# A nanobody against a glutaredoxin family protein

Our target was a glutaredoxin family protein from Gammaproteobacteria: MKALQLMVREGCHLCDEFEDLLEHHPLGSQFELERVVINNRADLEALYGTKVPVLLGESSEICHYFIDQKALKEYLLSA

Our starting nanobody was: EVQLVESGGGLVQAGGSLRLSCVASGISIEDDLLAWYRQPPGNERDWVATIYEGKTNYADSVKGRFTVSRDNAKNTLYLQMNSLEPEDTATYYCWDSDAAIWGQGTLVTVSS

The predicted pose of the binder on its target:
């Protein structure tokens, strides 16, 4: 079971679409997703505010704006 | 030119079956995450089914009745719909996540 975080902003259409895809993902049994809302968190807005949605693995960014299915799969298969 | 074209929709009695097709041109759908969505009249678009690398996922409302599949040789995504109910009435769309494109939709009407 791999951990994922998705940095999102309320009212963000791209974020909603990205989240929906992860929720319905056929590999969803291989990961646990934490949704992190950055609104009104100054440190998170400074890091991610212009990049949302941002998909993070345990040690690095997997992708942002749009899903990268190959990058996600590689993360899930990594040791 | 890249496009997805749905077909196979129509009018069917409750309890009947339909098979929808989504033919891709200008791209290969092999290895792509593909999905079916539907938009009931006057309502928002709802997720139906997703297929990626031989694994599938379904909305609870269609589990056991609908089967998504693909034929990479024909560059085609399918949705087999069995035991249809009036609540399945909608315009059905296919979607390719990797290419970020939608089809134009095919209307399915299920009468009681």
């Amino acid at each position: 079971m791999k951990a994922l975080q998705l940095m999102v902003r309320e009212g963000c259409h791209l974020c909603d679409e990205f989240e929906d895809l992860l929720e319905h993902h056929p590999l969803g049994s291989q990961f646990e997703l934490e949704r992190v809302v950055i609104n009104n968190r100054a440190d998170l807005e400074a890091l991610y505010g212009t990049k949302v949605p941002v998909l993070l693995g345990e040690s690095s960014e997997i992708c942002h704006y749009f899903i990268d299915q190959k990058a996600l799969k590689e993360y899930l298969l990594s040791a | 030119e890249v496009q997805l074209v749905e077909s196979g929709g129509g009018l069917v009695q409750a309890g009947g079956s339909l098979r929808l097709s989504c033919v891709a041109s200008g791209i290969s759908i092999e290895d792509d995450l593909l999905a079916w969505y539907r938009q009931p009249p006057g309502n928002e678009r709802d997720w139906v089914a997703t297929i990626y690398e031989g694994k599938t996922n379904y909305a609870d409302s269609v589990k056991g009745r609908f089967t998504v599949s693909r034929d990479n040789a024909k560059n085609t995504l399918y949705l087999q719909m069995n035991s249809l109910e009036p609540e399945d009435t909608a315009t059905y769309y296919c979607w390719d996540s990797d290419a970020a494109i939608w089809g134009q939709g095919t209307l399915v009407t299920v009468s009681s």

The site comprised the target's helical residues Glu17, Asp20, Leu21, Glu23, His24, Gln69 and Lys73, and its loop residues His25, Pro26, Leu27, Phe66 and Ile67. Every structure and binding effect here was predicted, and none was measured. Numbering runs sequentially along each chain, without an antibody scheme. Each step made substitutions in the best design so far and was judged against it.

## From Leu21 to the His24 rim

We began with L33V/K55I/S97A/D98S, and the predicted binding verdict was an improvement. The binder's Val33 in CDR1 and Ala97 in CDR3 both gained contact with target Leu21, Ala97 giving up serine's hydrogen bond to Gln69. In CDR2, Ile55 lay against target Pro26, where lysine had met Leu27, while Ser98 only grazed the target. Better nonpolar packing plausibly helped, and all four were kept.

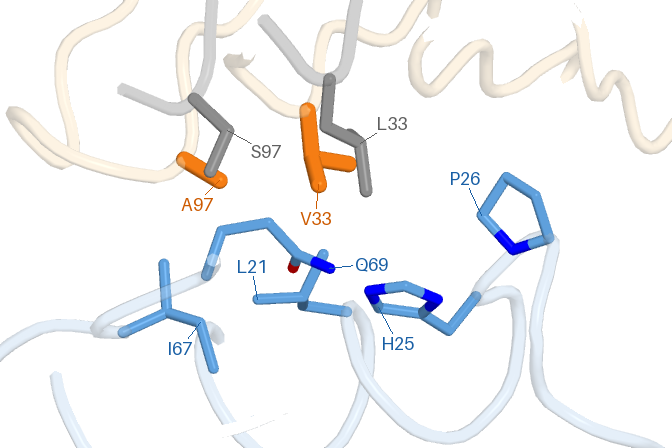
L33V and S97A near target Leu21, His25 and Gln69, with old side chains gray, new ones orange and target residues blue. Only one of the repeated predictions is pictured each time, with dashes for its possible hydrogen bonds; the discussion ignores those that don't recur across predictions.

Y52D/A100G sharply weakened predicted binding and was dropped. The binder's Tyr52 had covered target Pro26, Leu27, Gln69 and Lys73, and its Ala100 had rested on Phe66. The variant had no reliable pose, so we could not tell which loss mattered.

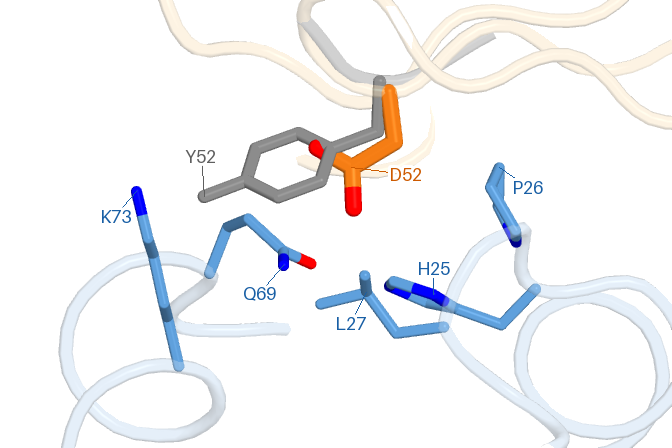
Y52D laid onto the earlier pose, near target Pro26, Leu27, Gln69 and Lys73.

G54E/N57K/A100G brought a gain in predicted affinity and was carried forward. The binder's Asn57 had hydrogen-bonded to the backbone of target His24. The longer Lys57 reached the backbone of Glu23 and lay along His24, a likely benefit. Glu54 made no lasting contact and Gly100 just brushed target Phe66, so glycine there was evidently tolerable.

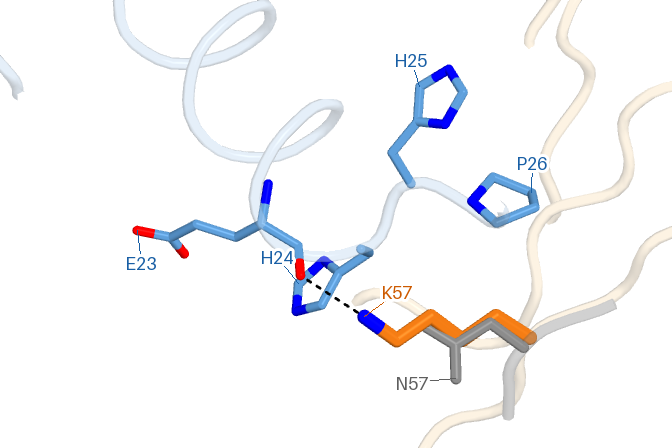
N57K beside target Glu23 and His24.

## CDR2, between Pro26 and Lys73

For S28T/D32H/Y52D, the computed verdict was better binding, and we kept all three. Neither CDR1 position held a contact before or after. The binder's Asp52 exchanged tyrosine's broad packing for a hydrogen bond to target Gln69 and a salt bridge to Lys73, natural partners for a carboxylate. Notice that Y52D and A100G, unfavorable as a pair earlier, now both belonged to the best design so far. Their surroundings apparently mattered.

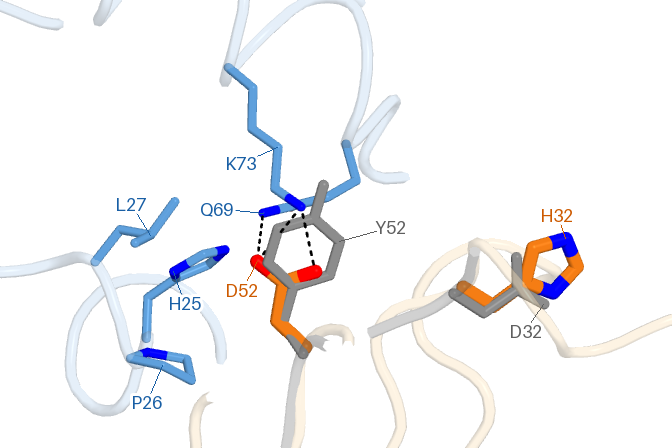
Y52D and D32H, with target Leu27, Gln69 and Lys73.

D52Y/I55R/G100A weakened modelled binding and was set aside. The binder's Tyr52 packed broadly again but lost aspartate's polar bonds, Arg55 traded target Pro26 for Leu27, and Ala100 regained Phe66. The restored packing seemingly could not repay those losses.

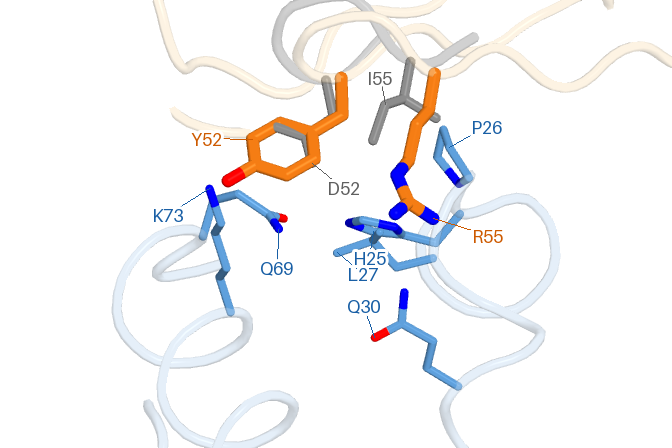
D52Y and I55R near target Pro26, Leu27, Gln69 and Lys73.

With I51R/T56A came a predicted affinity gain, and both stayed. The binder's Arg51 newly skimmed target Pro26, Ala56 skimmed it as threonine had, and Glu53 lost its salt bridge to target Lys73. These contacts did not explain the gain.

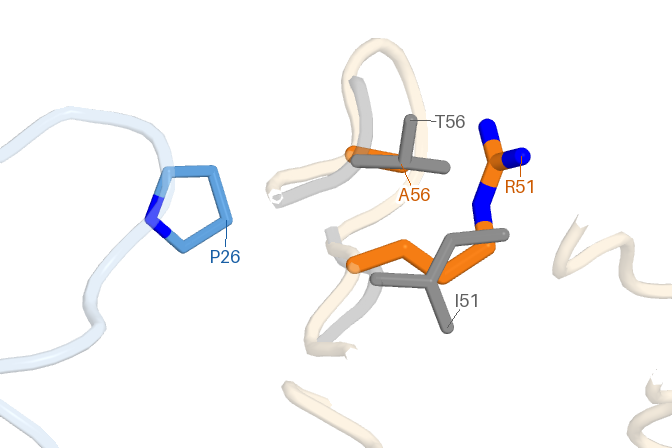
T56A and I51R beside target Pro26.

## CDR3 and the surface around Phe66

The predicted verdict on S98R/G100Y was much worse binding, and we discarded it. The binder's Arg98 stayed peripheral, while Tyr100 spread across target Leu14, Glu17 and Phe66. However, binder Val33 lost target Ile67, and binder Trp95 lost Glu17. Added bulk at the edge may have disturbed the central packing.

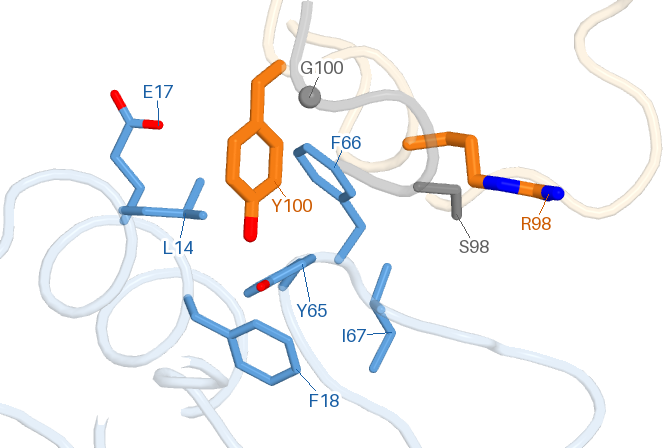
G100Y and S98R near target Leu14, Glu17, Phe66 and Ile67.

I55K/K57N/A97S, which restored three starting residues, greatly weakened computed binding and was dropped. Their predecessors had gripped target Pro26 and Leu27, Glu23 and His24, and Leu21, respectively. None of the replacements held a contact, and binder Asp52 lost its salt bridge, suggesting that these positions had jointly anchored the pose.

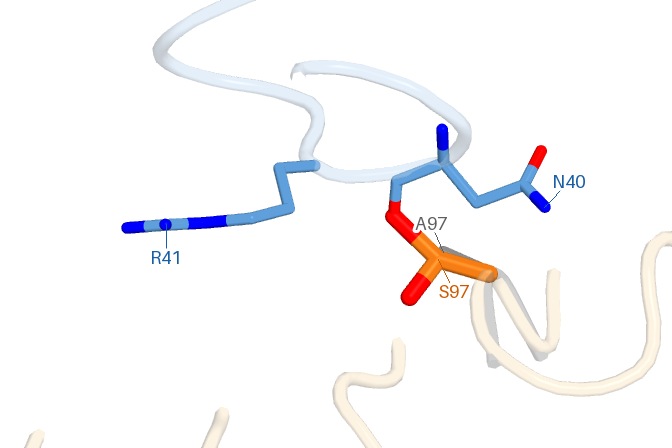
A97S, with the old binder laid onto the new pose, near target Asn40 and Arg41.

V33P/S98D gave a large loss of predicted affinity and was not kept. The binder's Val33 had packed against target Ile67 and Gln69, but the variant could not be placed with confidence. Proline may have distorted CDR1, or Asp98 may have suited the nearby nonpolar Phe66 and Ile67 poorly.

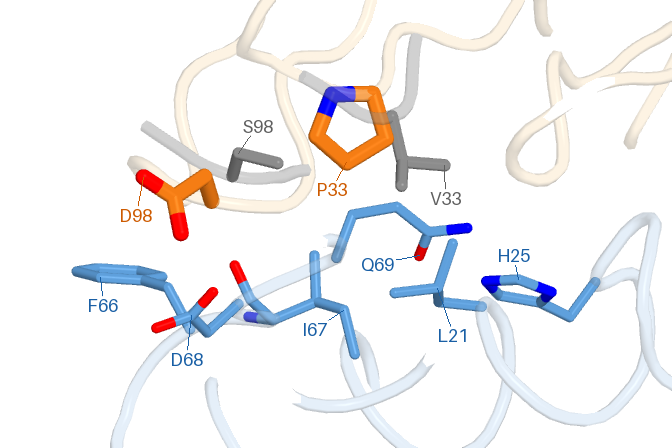
V33P and S98D laid onto the earlier pose, near target Phe66, Ile67 and Gln69.

For A97L/S98W, the modelled verdict was far poorer binding, so neither stayed. The binder's Leu97 reached beyond target Leu21 to Phe18 and Ile67, and Trp98 settled on Ile67. Meanwhile, the salt bridge to target Lys73 passed from binder Asp52 to Glu53. The larger side chains perhaps shifted the nanobody out of its better fit.

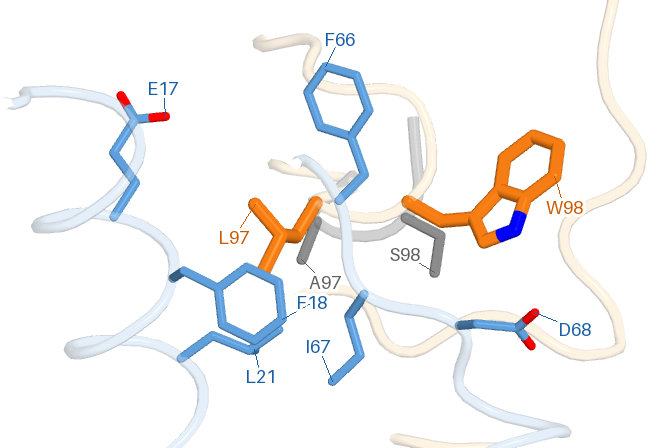
A97L and S98W near target Phe18, Leu21 and Ile67.

## The Pro26 loop and its neighbors

T50R/I55E/S98I/G100N severely weakened predicted binding and was discarded. No dependable pose emerged. The binder's Thr50 and Ile55 had both rested on target Pro26, so placing charges against that nonpolar ring was a plausible cost, though the CDR3 substitutions could also have contributed.

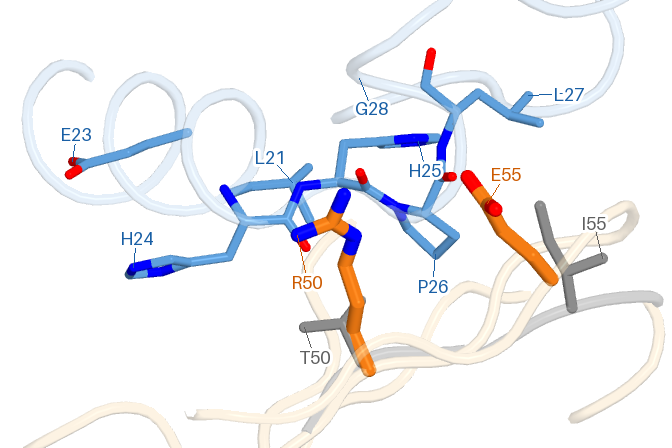
T50R and I55E laid onto the earlier pose, near target Pro26 and Leu27.

T50Y/S98Y/G100M produced a steep loss of computed affinity and was dropped. Larger side chains replaced three small ones, which had sat by target Pro26, Phe66 and Ile67. Crowding was possible, but the pose was too uncertain to show it.

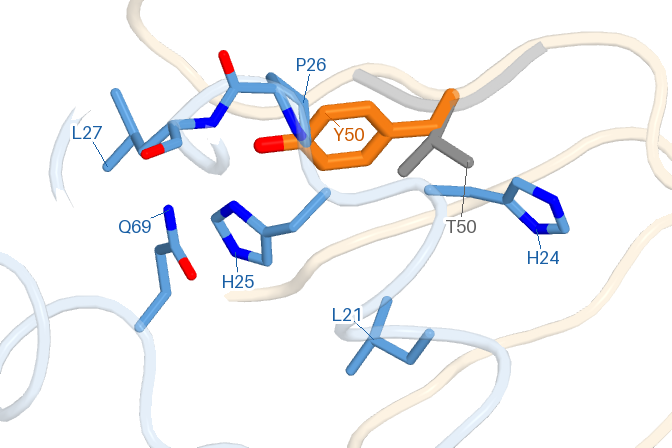
T50Y laid onto the earlier pose, near target His24, His25 and Pro26.

On E54Q/K57R/S98R, the predicted verdict was much weaker binding, with no trustworthy pose, and we left it behind. The binder's Glu54 had by now formed a salt bridge with target Lys73, which neutral glutamine could not preserve. Arg57 kept lysine's charge, but its broader tip may have fitted poorly by target Glu23 and His24.

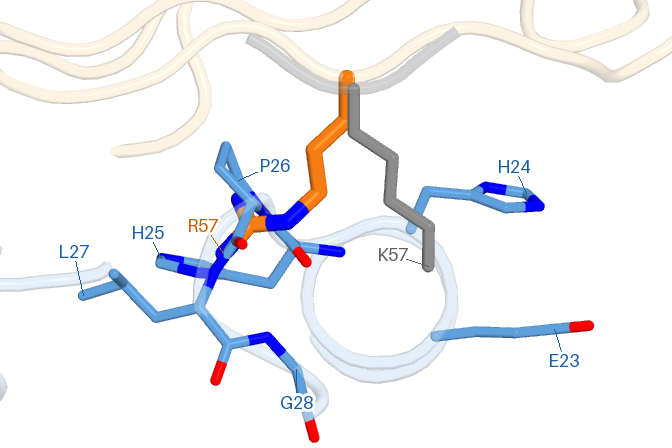
K57R laid onto the earlier pose, near target Glu23, His24 and Pro26.

D52G/I55T/A99E markedly weakened modelled binding and was not adopted. Again the pose was unresolved. Gly52 removed a side chain bonded to target Gln69 and Lys73, Thr55 offered Pro26 and Leu27 less nonpolar surface, and Glu99 put a charge near Phe66. Any of these might have hurt.

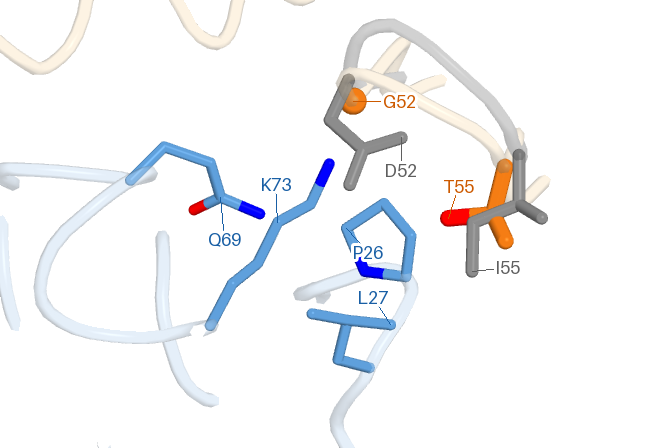
D52G and I55T laid onto the earlier pose, near target Pro26, Leu27, Gln69 and Lys73.

## The nonpolar patches

S98G/G100L meant a large predicted affinity loss and was dropped. The binder's Gly98 remained marginal, while Leu100 gained packing on target Leu14 and Phe66. As with Tyr100, binder Val33 lost target Ile67, again hinting that bulk at this edge cost fit elsewhere.

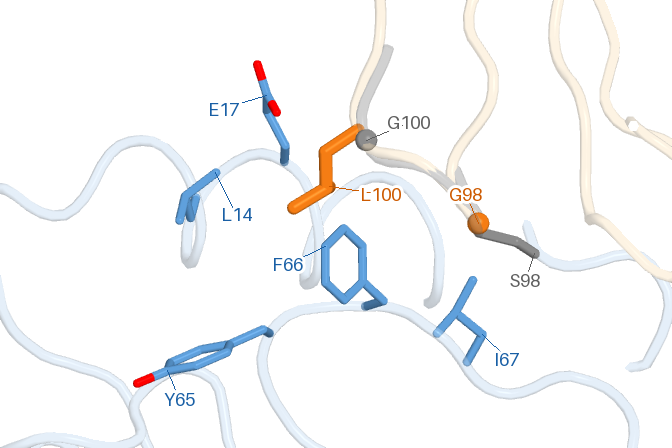
G100L and S98G near target Leu14, Phe66 and Ile67.

The computed verdict on I55L/A56W/S98L was far worse binding, and it was set aside. Leu55 reshaped the side chain covering target Pro26 and Leu27, while Trp56 and Leu98 enlarged residues that had hardly met the target. Without a credible pose, we could not assign a cause.

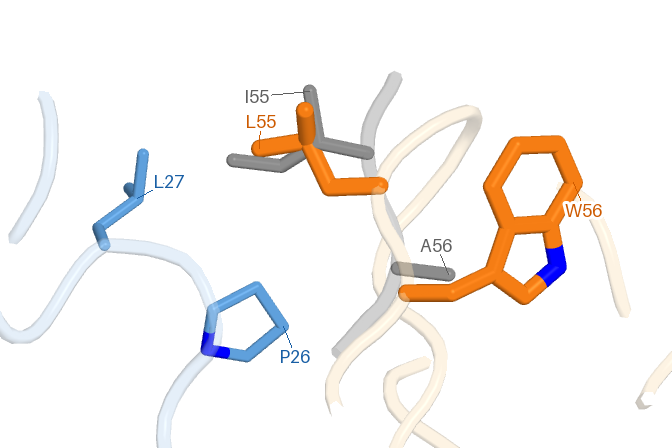
I55L and A56W laid onto the earlier pose, beside target Pro26 and Leu27.

W95R/A97D/S98T/G100A strongly weakened predicted binding and was discarded. The binder's Trp95 had packed on target Glu17 and Leu21, whereas Arg95 only grazed Leu21, and Asp97 pressed a charge against that leucine. Thr98 met target Gln69, Ala100 held no contact, and binder Asp52 lost its salt bridge. Charging this nonpolar patch probably contributed.

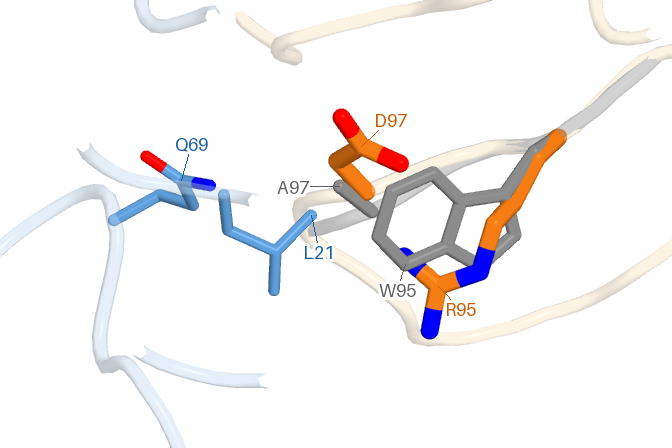
A97D and W95R, with the old binder laid onto the new pose, near target Leu21 and Gln69.

## The whole interface

The best design overall combined L33V/K55I/S97A/D98S, G54E/N57K/A100G, S28T/D32H/Y52D and I51R/T56A. It had a confident modelled interface and was predicted to bind far better than the start.

Its sequence was: EVQLVESGGGLVQAGGSLRLSCVASGITIEDHVLAWYRQPPGNERDWVATRDEEIAKYADSVKGRFTVSRDNAKNTLYLQMNSLEPEDTATYYCWDASAGIWGQGTLVTVSS

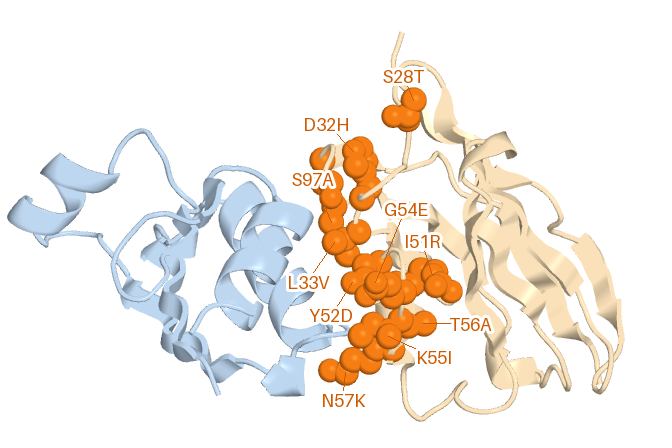
The final complex, with the target pale blue, the binder pale orange and side chains differing from the start as orange spheres.

So what did this target want? Substitutions always came in groups, which makes each preference an inference. The predictions favored nonpolar cover: binder Trp95 and a small Ala97 on target Leu21, Val33 on Ile67, and Thr50 and Ile55 on the Pro26 loop. Around these, they favored matched polar groups: binder Asp52 for target Gln69 and Lys73, Glu54 for Lys73, and Lys57 for the Glu23 backbone. The binder's framework, never varied at these positions, supplied Tyr37 for target Asp20, Trp47 for His24 and Trp102 for Glu17.

The predictions disfavored charges against target Leu21 or Pro26, and bulk at binder positions 50, 97, 98 and 100. Near target Phe66, they favored the small Ser98 and Gly100, even when larger side chains touched more of the target.